A binder for this site on a type II toxin-antitoxin system RelE/ParE family toxin from Campylobacterales faces a problem of mixed chemistry. The target's strands present leucine, isoleucine and phenylalanine side chains among acidic and basic residues, and the neighbouring helices and loops are similarly varied. Covering the nonpolar groups releases water, but burying the adjacent charges is costly unless they find partners. All structures and binding effects described here are computed predictions, and none has been measured.

The target sequence is: MVWNVEFVNEKAKSEFVELPQELLARGTRIIELLERKGNAVGEPHTKNIGDGLFEIRIKASNRIARSIYCYEVNKRIIVLLTFIKKSNKIPKNMLDLAKIKGF

The starting design, a minibinder of 94 residues, is: NEDEDDKLSKEDELLIVEVIRYVLKRYEEKGKKTKKEIFEEVADMMQDHSKKYGPIKPFALMVMGEAALAILDGDEKMSAFYLAIVEDLEKKNQ

Modelled complex:
């Protein structure tokens, strides 16, 4: 392996490995690309979001997961956070607040 | 009455407040911390929370992740939106 992909802590690991099967399979393929190519992967699989931070965009069917990662010394890639983007779902009380404030 | 996935525990609501206020503060300090450093601390906060209270609801993770990305990208409209949400949650939990 050219790069080693790690998780910053057990919580970050759980977030990724507990992704639904389709998202997990797709995300795992992108992790494998990162292990081979590191910063050469680029769009559409990864995006530089600035200031040392990067994003993996995991798209499967009608769902998107985002994994946020960074580079460290010795060709290490550290995954910090993984979450699924629900179709604009916000808790009802937050949504009601947004409507009142015109967002 | 809401779907279990849509409900936030009080503890998750307080974490949302803590995380978003942390990110807002670091953004105001411009250049003191990198986005990488800020997300590293957010990951630590989430780890500590989950050790104490159990798994963070996926919806809470989404809110915090999306808020952090929007704030650090300098999206002033979304920053105001998330600040309003935080202020509402603070009132609710006082």

Each mutant alters the binder and is compared with the current lead from which it is made, initially the starting design.

## E66W

In this mutant, E66W is predicted to make the binder adhere far less well to the target. Binder E66, in helix 4, forms a salt bridge with target R66 and lies against target F83 and K85. With tryptophan, no reliable bound arrangement emerges. The lost charge and added bulk are both plausible causes, and glutamate is retained.

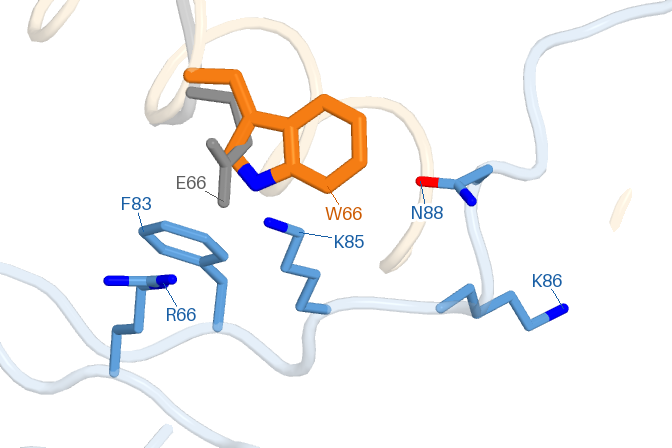
E66W overlaid on the earlier design's pose near target R66, F83 and K85, with the old side chain gray, the new one orange and target residues blue. Dashes in these pictures mark polar contacts in a single prediction; only those that persist from model to model count as bonds in the text.

## T34V

Set against the current lead, T34V shows far inferior computed binding. Binder T34 sits in the loop just before helix 3 and touches target D51, whereas the mutant cannot be placed with confidence. Valine has nearly the shape of threonine, which suggests that the missing hydroxyl matters, perhaps by capping the helix. The mutation is dropped.

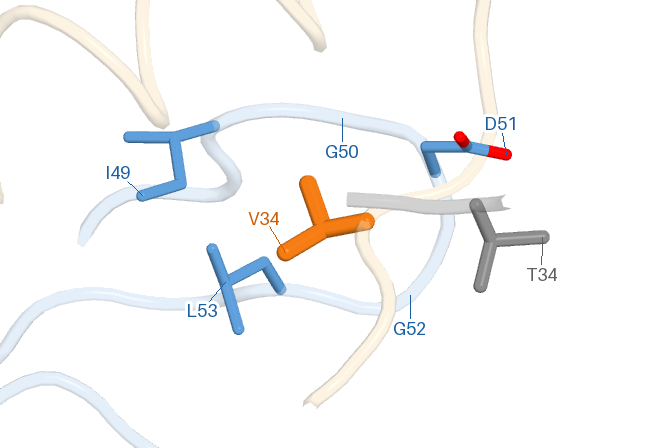
T34V overlaid on the earlier design's pose beside target G50, D51 and G52.

## A43M

Here A43M sharply lowers predicted binding. Binder A43, in helix 3, makes a backbone hydrogen bond to target N9, which methionine exchanges for packing against target L80 and L81. Binder M46 gains contact with target K11, but binder Q47 loses its packing and hydrogen bond there, and binder E40 leaves target L80. The larger side chain appears to unsettle its neighbours, and alanine stays.

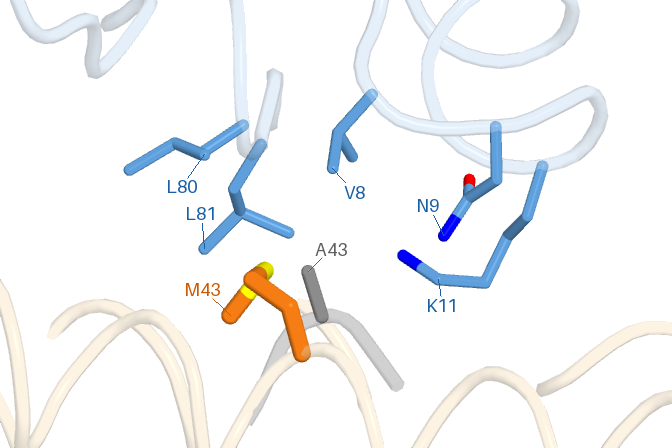
A43M among target N9, K11, L80 and L81.

## M46Q

Placed in the current lead, M46Q appears strongly unfavorable to modelled binding. Binder M46, in helix 3, rests against target L81, while the glutamine mutant has no dependable binding mode. An amide is harder to strip of water than a thioether and probably suits this environment poorly. The lead is unchanged.

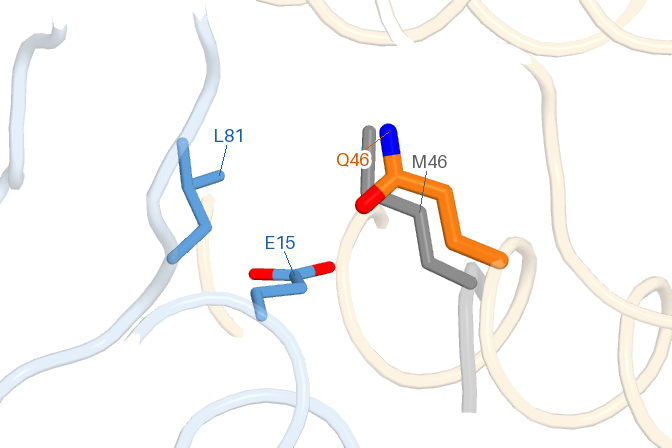
M46Q near target E15 and L81.

## I56W/E66Y

With I56W/E66Y, the predicted complex seems much more loosely bound. Binder loop residue I56 normally meets target K11, and binder E66 pairs with target R66. The mutant's placement is too uncertain to assign new contacts. The result is consistent with a need for the carboxylate at position 66, but the two effects cannot be separated, and neither mutation is kept.

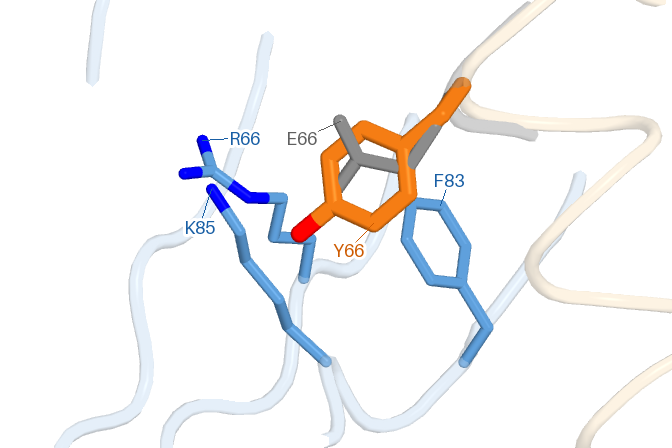
E66Y overlaid on the earlier design's pose beside target R66, F83 and K85.

## A43K

On the computed evidence, A43K is a heavy loss for binding. The lead's hydrogen bond from this position to target N9 gives way to a poorly defined complex. Since both a nonpolar and a charged replacement fare badly, limited space is the simplest shared explanation. Alanine is again retained.

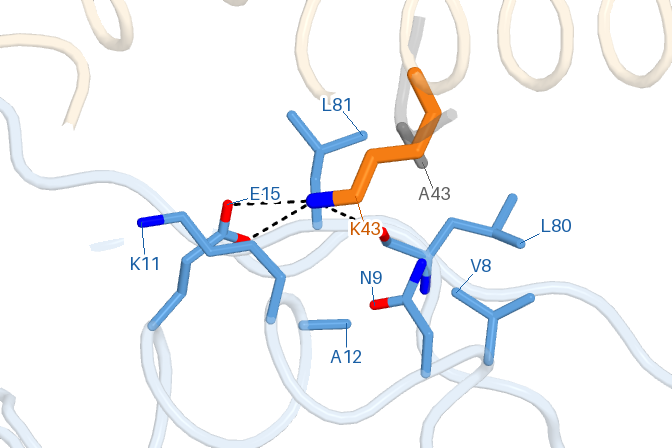
A43K surrounded by target N9, K11, E15, L80 and L81.

## G65R

G65R is expected to leave the binder with a far weaker hold on the target. Binder G65, in helix 4, only grazes target L81 and F83, and no convincing complex is obtained with arginine. Glycine may let the helix approach these nonpolar residues where a long, charged side chain cannot fit. The mutation is discarded.

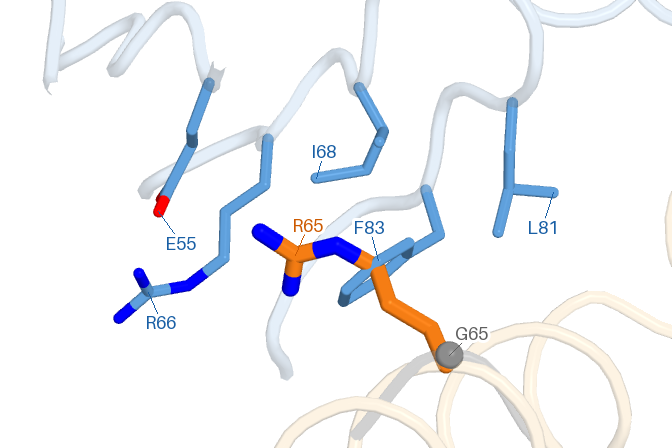
G65R overlaid on the earlier design's pose near target R66, I68, L81 and F83.

## V63I/D88N

Compared with the current lead, V63I/D88N is markedly inferior in predicted binding. Binder V63, in helix 4, has no persistent target contact, and binder D88, in helix 5, merely brushes target L97. The mutant has no well-determined position on the target. These sparse contacts do not explain the loss or assign it to either mutation, and the pair is set aside.

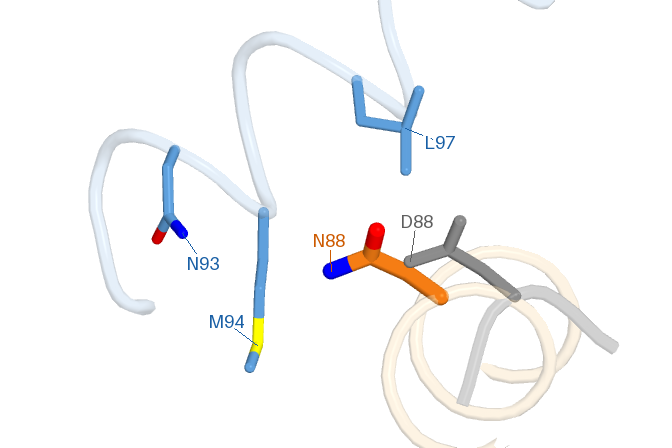
D88N near target N93, M94 and L97.

## T34I

Here T34I greatly lowers computed binding. Threonine's contact with target D51 is again replaced by an uncertain arrangement. Isoleucine and valine both preserve branching while removing the hydroxyl, strengthening the inference that this polar group is important. The starting design remains the lead.

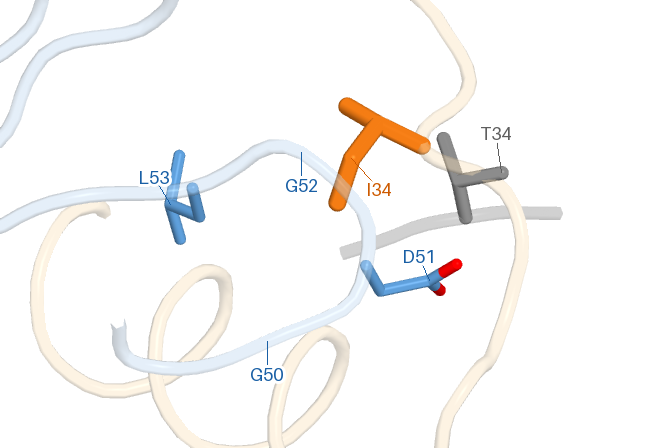
T34I overlaid on the earlier design's pose beside target D51, G52 and L53.

## M46I

M46I, introduced into the current lead, appears favorable to predicted binding. Methionine contacts target L81, whereas isoleucine lies against target K11, whose side chain has a substantial hydrocarbon portion. Together with the glutamine result, this suggests a preference for a nonpolar residue, with the less flexible isoleucine perhaps fitting at lower cost. This mutant becomes the current lead.

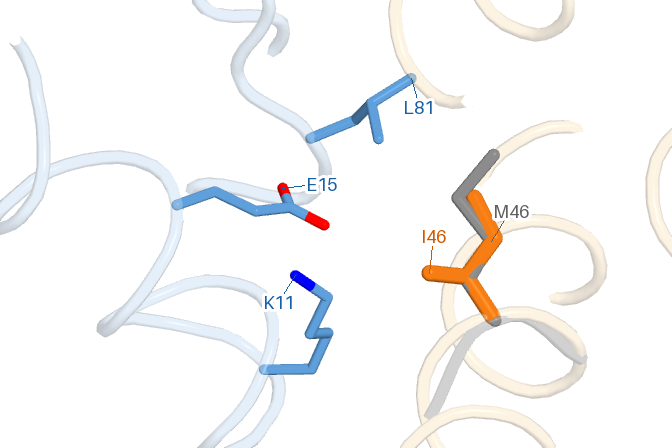
M46I with target K11, E15 and L81.

## M62E

With M62E, the modelled complex seems more tightly bound. Binder M62, in helix 4, rests on target F83 and K85. Glutamate keeps both contacts, adds target I84 and hydrogen bonds to the backbone of target K86, while binder D6 gains a salt bridge to that same lysine. A carboxylate plausibly suits this lysine-bearing stretch and its available backbone amide. M62E is carried forward with M46I.

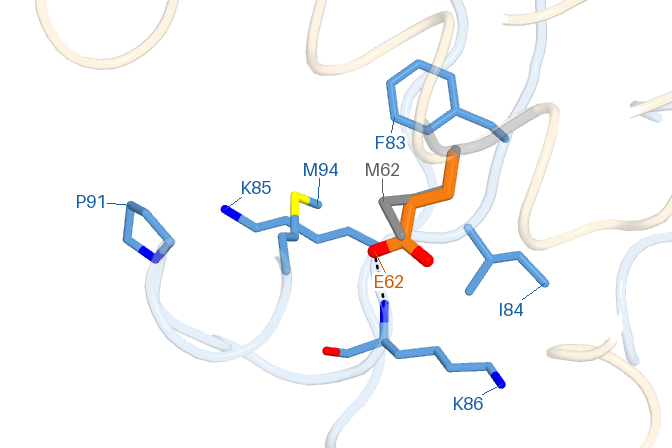
M62E beside target F83, I84, K85 and K86.

## E40F

Judged by the prediction, E40F is essentially neutral for binding. Binder E40, in helix 3, touches target L80 and sits close to the like charge of target E72. Phenylalanine removes that charge and contacts target V8, C70, I78 and L80, but binder A43 loses the contact it has with target L80 in this lead. The changes may offset one another, and the mutation is not adopted.

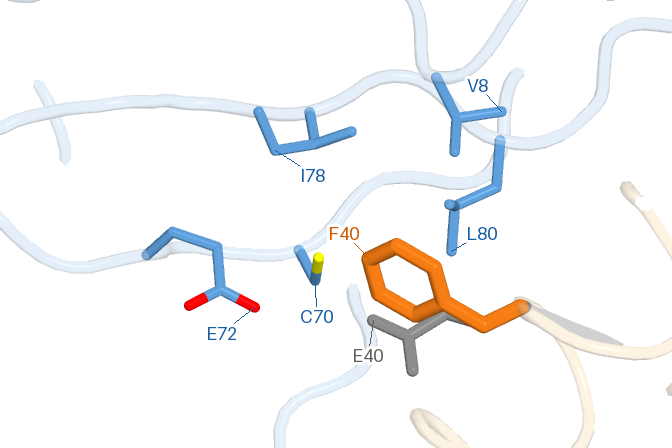
E40F among target V8, C70, E72, I78 and L80.

## Q47F

Q47F leaves the binder's predicted hold on the target about the same. Binder Q47, in helix 3, lies against target N9 and K11 and hydrogen bonds to the latter's backbone. Phenylalanine preserves the packing but loses that bond, and the bond from binder A43 to target N9 also disappears. The ring's broader surface may compensate. Glutamine stays in the lead.

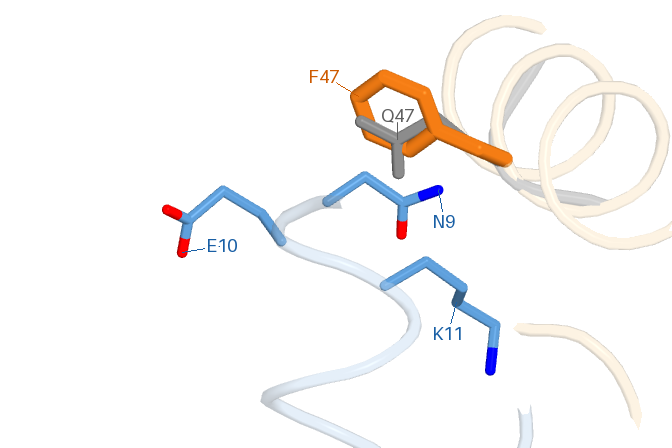
Q47F beside target N9, E10 and K11.

## A84K/D88N

Set against the current lead, A84K/D88N shows superior computed binding. In binder helix 5, A84 has no stable contact in this lead and D88 scarcely reaches target A98. The new lysine packs against target A98, while the asparagine hydrogen bonds to the backbone of target L97 and A98 and touches target K99. Elsewhere, binder L8 gains target L97, binder K77 gains target F103, and binder E62 trades target F83 for M94.

Unlike aspartate, asparagine can donate side-chain hydrogen bonds to carbonyls exposed at a helix end. However, D88N also occurs in the unfavorable V63I/D88N mutant and is never tested alone, so the gain belongs to the pair. Both mutations enter the lead.

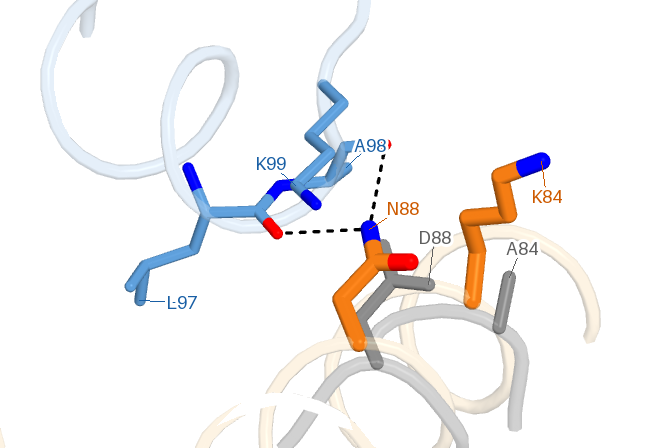
A84K/D88N near target L97, A98 and K99.

## Y82F

Here Y82F keeps predicted binding roughly steady. Tyrosine and phenylalanine at this binder helix 5 position both rest against target M94, suggesting that the ring supplies the contact and the hydroxyl adds little. The lead keeps tyrosine.

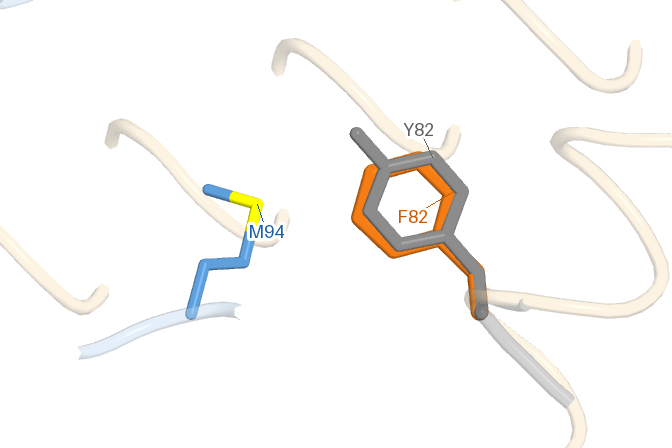
Y82F next to target M94.

## K36W

In the current lead, K36W appears unfavorable to modelled binding. Binder K36, in helix 3, forms a salt bridge with target E72, shares a backbone hydrogen bond with target D51 and touches target G52 and C70. Tryptophan extends the packing to target L53 but forfeits both polar interactions. Binder E62 regains target F83 while losing its bond to target K86, and binder I56 leaves target K11. The added packing apparently cannot repay these losses, and lysine is retained.

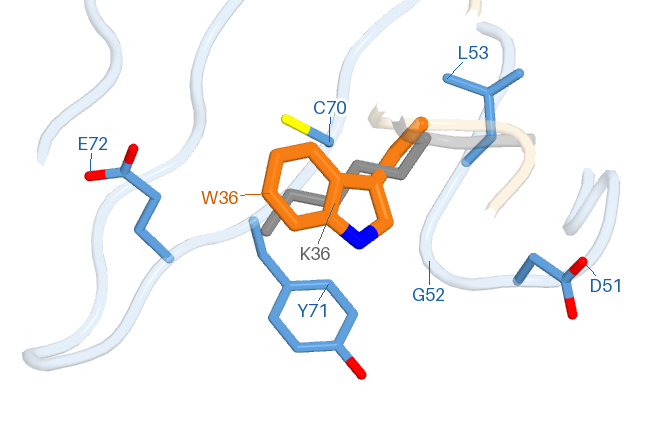
K36W among target D51, G52, L53, C70 and E72.

## The resulting design

The best design of the series carries M46I/M62E/A84K/D88N. Its interface is confidently modelled, and its predicted binding is far better than that of the starting design.

Its sequence is: NEDEDDKLSKEDELLIVEVIRYVLKRYEEKGKKTKKEIFEEVADMIQDHSKKYGPIKPFALEVMGEAALAILDGDEKMSAFYLKIVENLEKKNQ

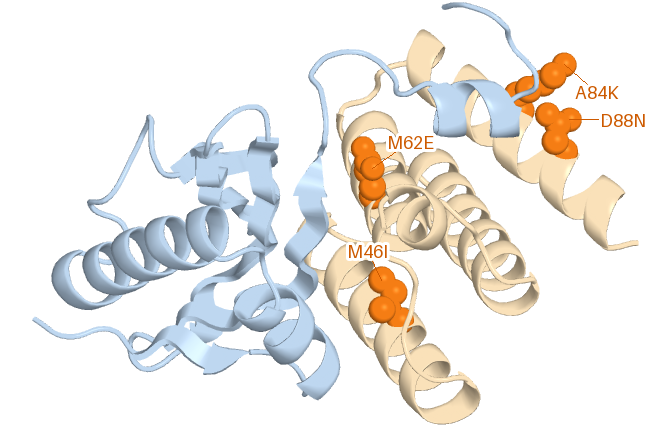
The whole final complex, with the target pale blue, the binder pale orange and side chains that differ from the start as orange spheres.

The predictions favor a binder that combines nonpolar packing with well-matched polar groups. Binder F39 and L69 cover target L53, I68, L81 and F83, while binder F59, M78, F81 and I85 engage the target from I90 to F103, although these roles rest on modelled contacts alone. Among the tested binder positions, the predictions favor threonine at 34, lysine at 36 opposite target E72, a compact nonpolar residue at 46, and glutamates at 62 and 66 facing target K86, K85 and R66. Lysine at 84 and asparagine at 88 are favored together near target A98.

Binder positions 40, 47 and 82 accept phenylalanine without predicted benefit. The predictions argue against long side chains in place of binder A43 or G65, a polar amide at 46, removal of the hydroxyl at 34, and bulky aromatic rings in place of the salt-bridging residues at 36 and 66.